The target was a nucleotidyltransferase domain-containing protein from Thiohalorhabdus denitrificans, and the sequence used may represent just one domain of it. The site was a largely helical surface with an adjoining loop, where hydrophobic side chains lay among charged ones.

Target sequence: MVRTIASSPGQPIPERVQEVALLAAAAVREELGPGARVVWFGSWPRGQARPRSDLDLGVERDPAISPGELAKARERLEDLPTLYSVDLVDLGEAGPTLREEVEREGMAL

The binder was a nanobody (VHH) of 114 residues, starting from this sequence: QVQLQESGGGLVQAGGSLRLSCAASGSVFSGNLVGWYRQAPGKQREFVAISHGGVTAYAGSVKGRFTISRDNAKNTVYLQMNSLEPEDTAVYYCNVFANNEDYWGQGTQVTVSA

Modelled complex:
Amino acid sequence: MVRTIASSPGQPIPERVQEVALLAAAAVREELGPGARVVWFGSWPRGQARPRSDLDLGVERDPAISPGELAKARERLEDLPTLYSVDLVDLGEAGPTLREEVEREGMAL
Amino acid sequence: QVQLQESGGGLVQAGGSLRLSCAASGSVFSGNLVGWYRQAPGKQREFVAISHGGVTAYAGSVKGRFTISRDNAKNTVYLQMNSLEPEDTAVYYCNVFANNEDYWGQGTQVTVSA
């Protein structure tokens, strides 16, 4: 079970980065539907981010996300007016290494 | 120069509603990230709501109770606050992120009595 931003131990993620992550998850759900599960992973939740590090988001949904839907979600994320790049990965197609990382270190959005 | 002015604050009983407005001196909200923040006495400013292009996100403490919206033709952003609780008492600030800078209003006081 991944943790949430609200339940994270006092990690020093800048407030603006947290806001961008929440807005990005909302944008993904607008394209993929409210049933899409969005998880923040990578350097920010791990506490290893540099000030301009990308945000890595994973998404999964049943039924599976089509390539076209994923492309549209990525386009929506590119339109956000932020200094940060947001990468989106389909967790339904992720290998075991990435899935284990998300389970261990991810933050539910 | 971007100038933002909040209004609509005041005293309200718990369970009540208020609508805050933020007027801009120019066409600044369209295409930019806009938000509402609040600062209670003795606390750091905290995020309340943000919006871009019809997409919105909220702090967990206000989700389901507060709604950010905007009217680009009037250069105005709103925060509808329902089911207010004493813990919502704070000075509320409007913000826009434009040209890689944050611009802030002067704030409007919201006080929620038990």

Numbering runs sequentially along each chain and follows no antibody scheme. Every structure and every effect on binding described here came from computation, not experiment.

In the starting model, the binder's framework residues Y37 and F47 met the target helix around E15 and E19. CDR2 covered target L22, L23, A26 and A27 and reached P81 in the loop, while CDR3 engaged target R16 and L83. Each variant was compared with the parent sequence, meaning the best design up to that point.

F97I replaced a CDR3 phenylalanine that rested against target R16 and L83. Built from the starting sequence, the variant was predicted to be a far weaker binder. It could not be placed reliably on the target, which suggested that a smaller, branched side chain was no substitute for the flat ring.

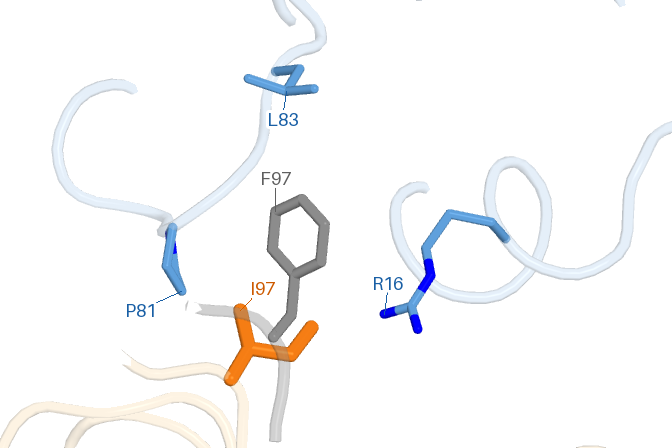
F97I is shown near target R16, P81 and L83, with the old side chain in gray, the new one in orange and target residues in blue. Each close-up shows one of several predicted models, with close polar atoms joined by dashes; the text goes by what most predictions agree on, which may be fewer bonds.

L33W and H52I changed a CDR1 leucine that grazed target R16, L23 and P81, and a CDR2 histidine that lay against P81. In the modelled complex, the pair reduced affinity sharply, and no dependable binding mode emerged. Tryptophan may have been too bulky, but its effect could not be separated from that of the isoleucine.

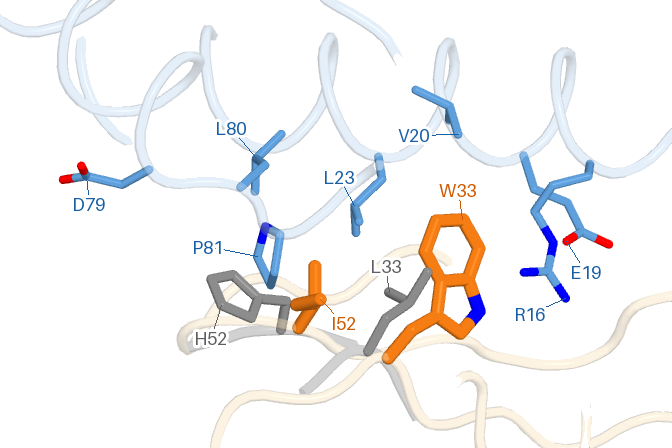
L33W and H52I are shown with target R16, E19, V20, L23, D79, L80 and P81.

G53R added a long, positive side chain at a CDR2 glycine that only brushed target R76. Set against the parent sequence, its predicted affinity came out behind. The arginine did form a salt bridge with target D79, but an exposed ion pair may not have repaid the loss of glycine's backbone freedom in this sequence.

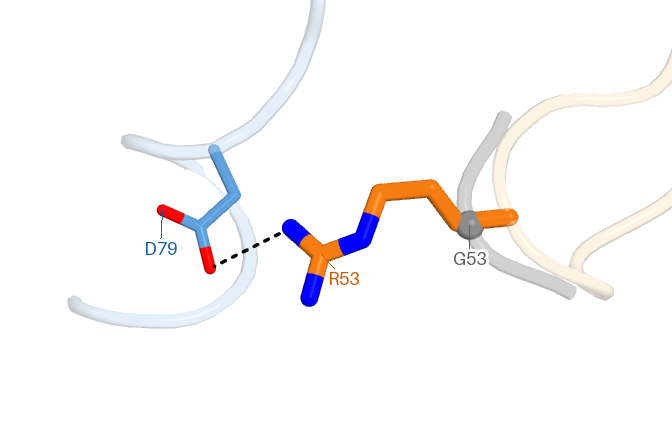
G53R is shown with target D79.

N32L exchanged a CDR1 asparagine, in marginal contact with target P81, for a nonpolar residue of similar size. Judged against the parent sequence, its modelled hold was firmer, and the change was carried forward. The leucine itself made no lasting target contact. Elsewhere, binder Y37 gained a hydrogen bond to target R16 and binder H52 a backbone hydrogen bond to target R76, while binder F47 lost its packing against target L22. The benefit was probably indirect, through a shift in how the binder sat.

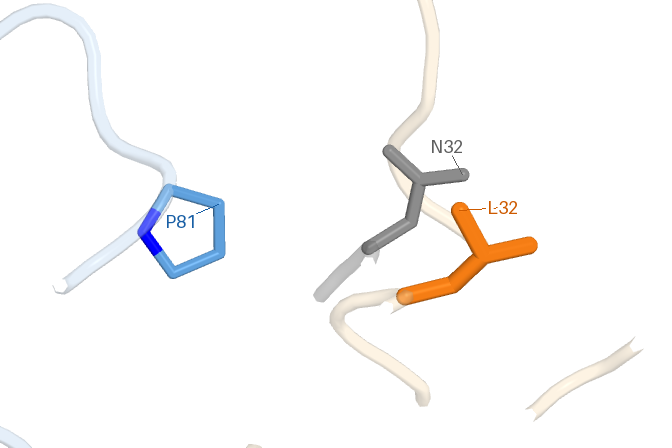
N32L is shown with target P81.

I50Y and F97M altered a CDR2 isoleucine lying against target E19 and L23, along with the ring that met R16 and L83. Made from the new parent sequence, this variant was computed to bind far more weakly and had no reliable placement. Crowding by the tyrosine, loss of the CDR3 ring, or both could have been responsible.

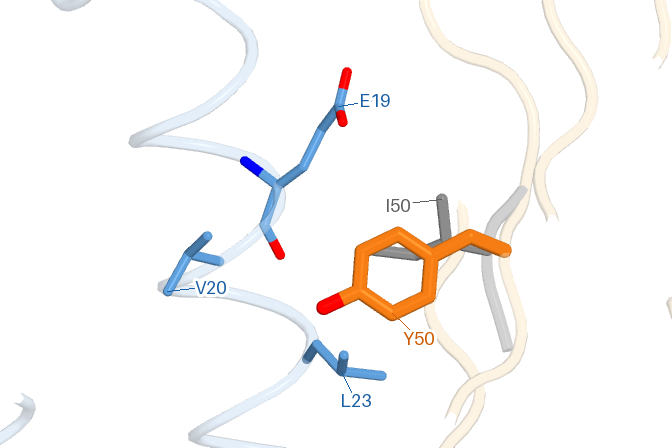
I50Y is shown laid onto the parent sequence's pose, beside target E19, V20 and L23.

G53Q put a neutral amide on the glycine that skimmed target R76. In the complex, this was predicted to be an affinity-reducing change. Glutamine made equally slight contact with R76, and the hydrogen bonds from binder Y37 to target R16 and binder H52 to target R76 disappeared. The side chain seemed to disturb the fit while adding nothing of its own.

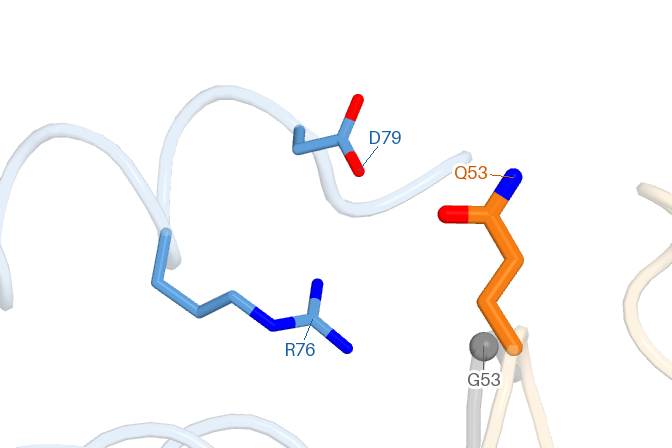
G53Q is shown with target R76 and D79.

V55I and D102I enlarged a CDR2 valine seated on target L23, A26 and A27, and removed the CDR3 aspartate that formed a salt bridge with R16. The computed affinity fell far behind that of the parent sequence, and the binding geometry was uncertain. Losing the charge pair was a plausible cause, though neither change was tested alone.

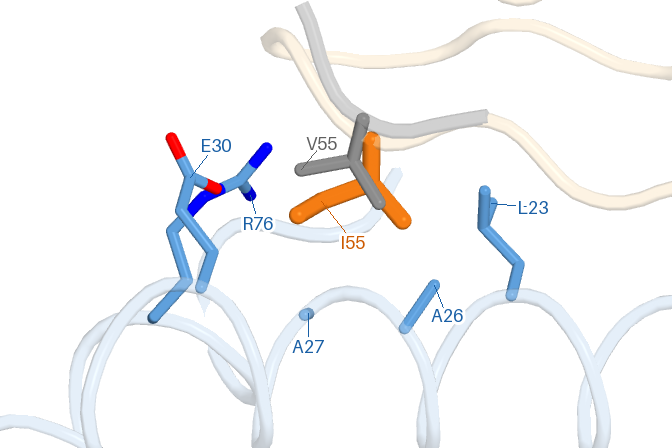
V55I is shown laid onto the parent sequence's pose, near target L23, A26, A27, E30 and R76.

L33I and V55L were conservative hydrophobic swaps, the first at the leucine bordering target R16, L23 and P81, the second at the valine on L23, A26 and A27. Relative to the parent sequence, the predicted hold was much looser, with no trustworthy complex to inspect. At one or both positions, shape apparently mattered as well as hydrophobicity.

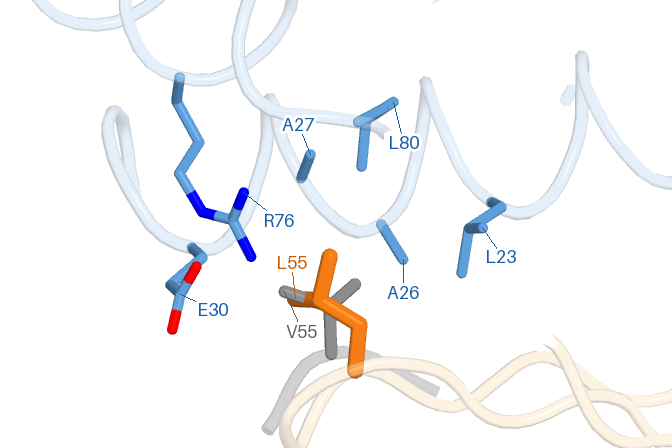
V55L is shown with target L23, A26, A27, E30, R76 and L80.

H52Y and A57F placed larger aromatic residues in CDR2. The histidine had met target P81 and made a backbone hydrogen bond with R76, while the alanine had sat against L22 and L23. Built from the parent sequence, the variant was predicted to be by far the weaker binder. It found no settled orientation, perhaps because the added bulk held the surfaces apart.

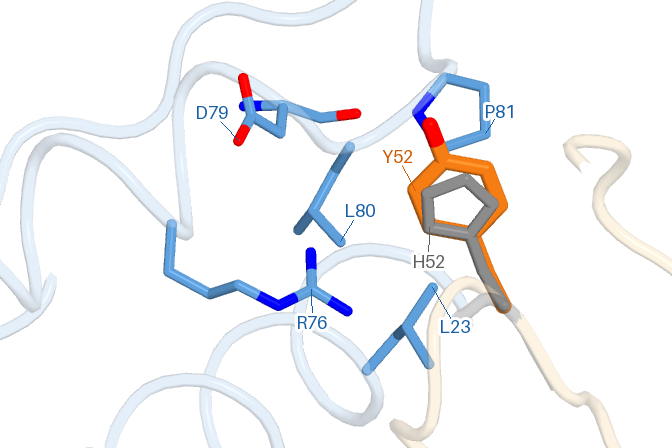
H52Y is shown laid onto the parent sequence's pose, near target L23, R76, D79, L80 and P81.

A57L changed only the alanine facing target L22 and L23. For the modelled complex, it brought a large loss of affinity, and no credible arrangement remained. Although leucine matched its neighbours chemically, there was probably room for little more than a methyl group.

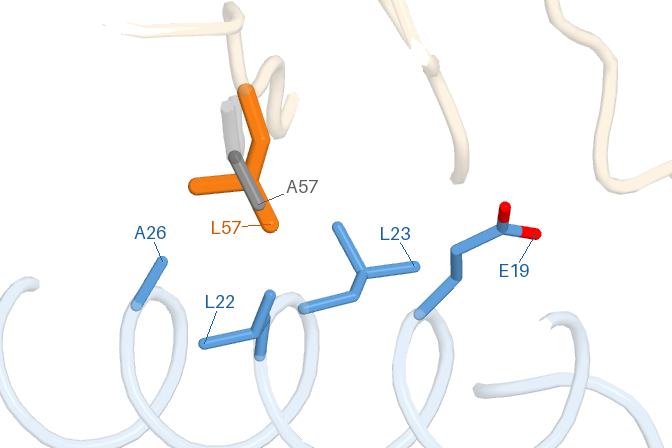
A57L is shown with target E19, L22, L23 and A26.

L33G removed the CDR1 side chain that lightly met target R16, L23 and P81. Its predicted affinity trailed the parent sequence by a wide margin, and the binder's position became uncertain. Such faint contacts did not explain so large an effect, so the leucine may have been supporting nearby binder residues.

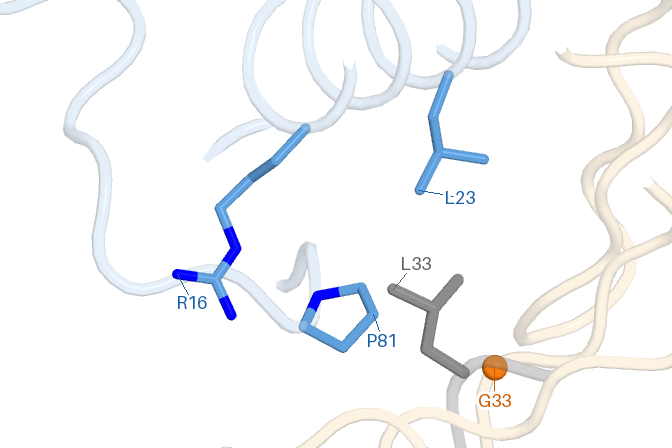
L33G is shown with target R16, L23 and P81.

G54S gave a small polar side chain to a CDR2 glycine that had no consistent target contact. Judged against the parent sequence, the computed hold was firmer, and G54S was kept alongside N32L. The serine formed a hydrogen bond with target E30. A hydroxyl suits a carboxylate partner, and this one was presumably compact enough to fit without displacing the loop.

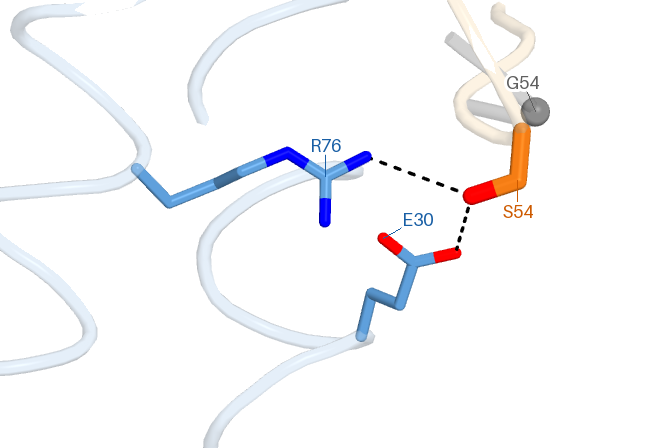
G54S is shown with target E30 and R76.

D102Y replaced the aspartate paired with target R16 by an uncharged aromatic residue. Made from the updated parent sequence, it was expected to be a much weaker binder, and it yielded no convincing complex. This single change pointed to a need for negative charge opposite R16, although tyrosine's size may also have counted.

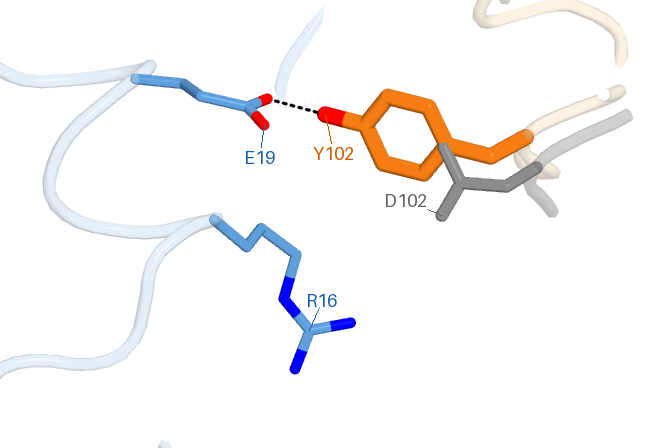
D102Y is shown with target R16 and E19.

G31L and F97Q changed a CDR1 glycine at the fringe of target P81 and the CDR3 phenylalanine, which by then lay against P81 and L83. Together they were strongly affinity-reducing in the prediction, with no well-defined binding mode. A polar amide would likely cover that nonpolar patch poorly, but G31L could have contributed too.

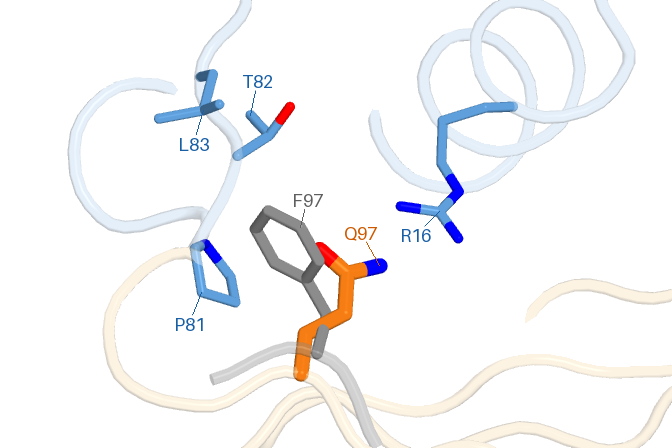
F97Q is shown with target R16, P81, T82 and L83.

H52S shortened the CDR2 residue resting on target P81. Set against the parent sequence, its predicted affinity came out about even, and the change was not adopted. Serine still met P81, although binder I50 lost its packing on target E19 and binder S54 its hydrogen bond to target E30. The histidine ring thus appeared dispensable, and the contacts did not explain why those losses cost so little.

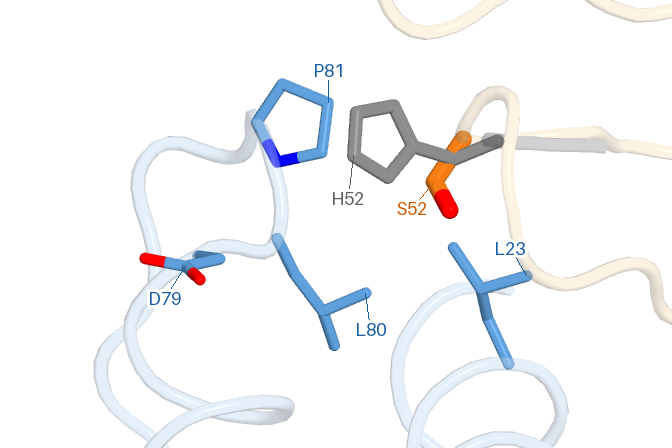
H52S is shown with target L23, D79, L80 and P81.

A57S and D102S put serines in place of the alanine on target L22 and L23 and the aspartate paired with R16. The modelled hold was far looser than that of the parent sequence, and no placement could be trusted. A hydroxyl pressed against leucines and a missing salt bridge were both reasonable explanations.

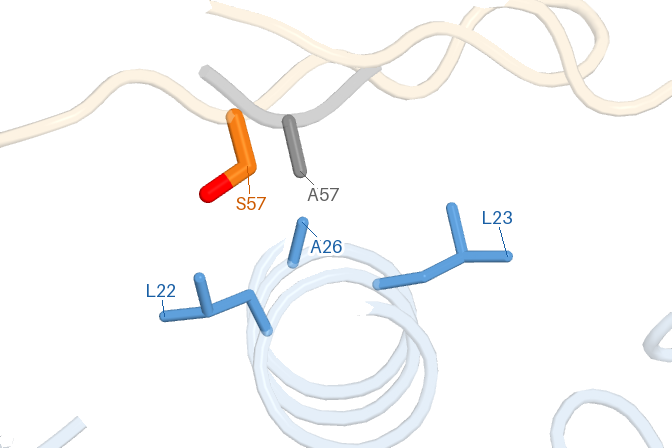
A57S is shown with target L22, L23 and A26.

F97E introduced a negative charge where the ring met target P81 and L83. Derived from the parent sequence, it was computed to be a far weaker binder, without a reliable bound structure. Any attraction to nearby target R16 apparently failed to make up for the lost nonpolar packing.

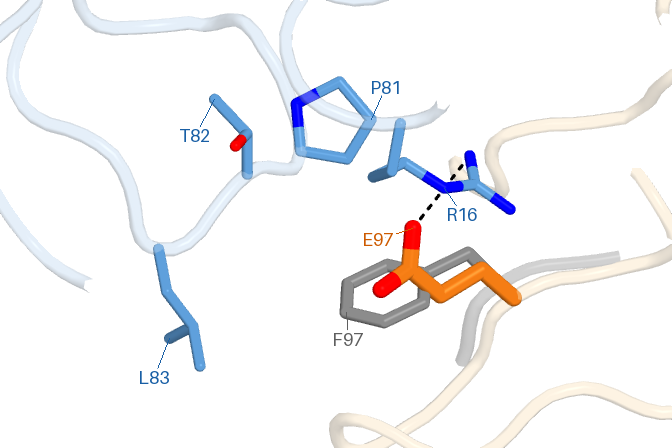
F97E is shown with target R16, P81, T82 and L83.

L33V trimmed the leucine at the edge of target R16, L23 and P81 while keeping it hydrophobic. In the complex, the change was predicted to reduce affinity greatly, and the binding mode was left unresolved. Taken with L33G, this suggested that leucine's length and shape mattered more than its sparse target contacts implied.

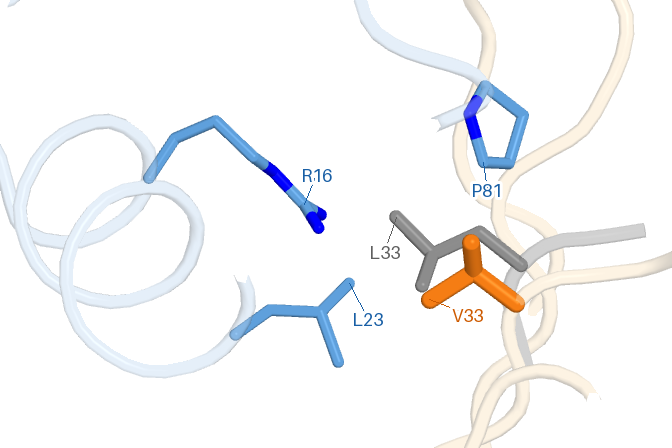
L33V is shown with target R16, L23 and P81.

G53R and T56A combined arginine at the CDR2 glycine, which by then had no stable target contact, with alanine at a threonine that grazed target L23 and A26. Against the parent sequence, the predicted affinity came out ahead, and both changes were kept. Binder R53 formed a salt bridge with target D79, while A56 stayed in slight contact with the threonine's former partners. Binder V55 gained packing against target E30, and binder I50 lost its packing on target E19. The same salt bridge had accompanied a loss when G53R was made alone in the starting sequence, so context evidently mattered. T56A, the earlier N32L and G54S, or some combination may have helped the loop accommodate arginine, or T56A may have supplied the gain itself.

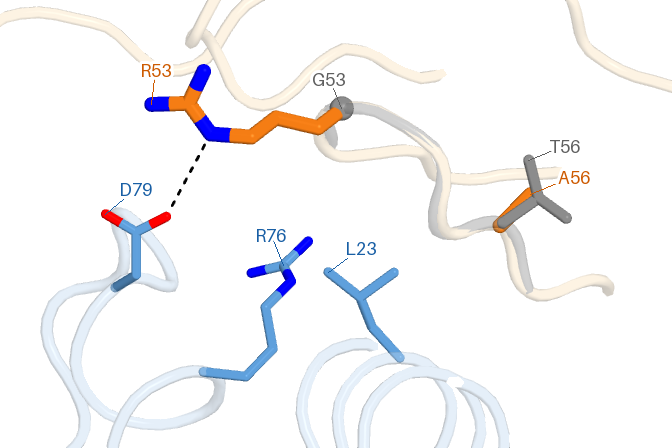
G53R and T56A are shown with target L23, R76 and D79.

The best design overall carried N32L, G53R, G54S and T56A. It was predicted to bind far better than the starting sequence, and its interface was modelled with confidence.

Final sequence: QVQLQESGGGLVQAGGSLRLSCAASGSVFSGLLVGWYRQAPGKQREFVAISHRSVAAYAGSVKGRFTISRDNAKNTVYLQMNSLEPEDTAVYYCNVFANNEDYWGQGTQVTVSA

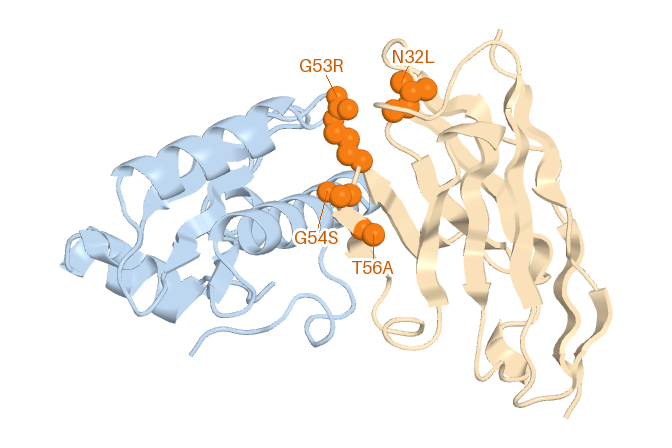
The whole final complex is shown with the target in pale blue, the binder in pale orange and the side chains that differ from the start as orange spheres.

For this target, the predictions favored a closely fitted nonpolar centre with polar partners around it. Binder I50, V55 and A57 covered the helical patch of target L22, L23, A26 and A27, with a small side chain preferred at position 57. Binder F97 lay across target P81, T82 and L83, joined at L83 by binder N100, and every variant lacking that aromatic ring fared much worse. The same held for variants lacking leucine at binder position 33, despite its slight contact, or the aspartate at position 102 opposite target R16. In the framework, Y37 hydrogen-bonded to target R16 and E19, and F47 met target E15 and E19, though neither binder residue was varied.

The predicted gains came from binder positions that had begun with little or no target contact: leucine at 32, a small hydrogen-bond donor at 54 facing target E30, and arginine at 53 facing target D79, the last favored only in company with A56, L32 and S54. Binder H52 finished hydrogen-bonded to target R76 and packed against D79, L80 and P81, although serine had served about equally well in an earlier parent sequence. The predictions argued against adding bulk at 57, shortening 33, putting aliphatic or polar residues at 97, or removing the charge at 102. Positions 50 and 55 were changed only in pairs that fared badly, so retaining isoleucine and valine there was the better-supported choice, with their individual tolerance still unknown.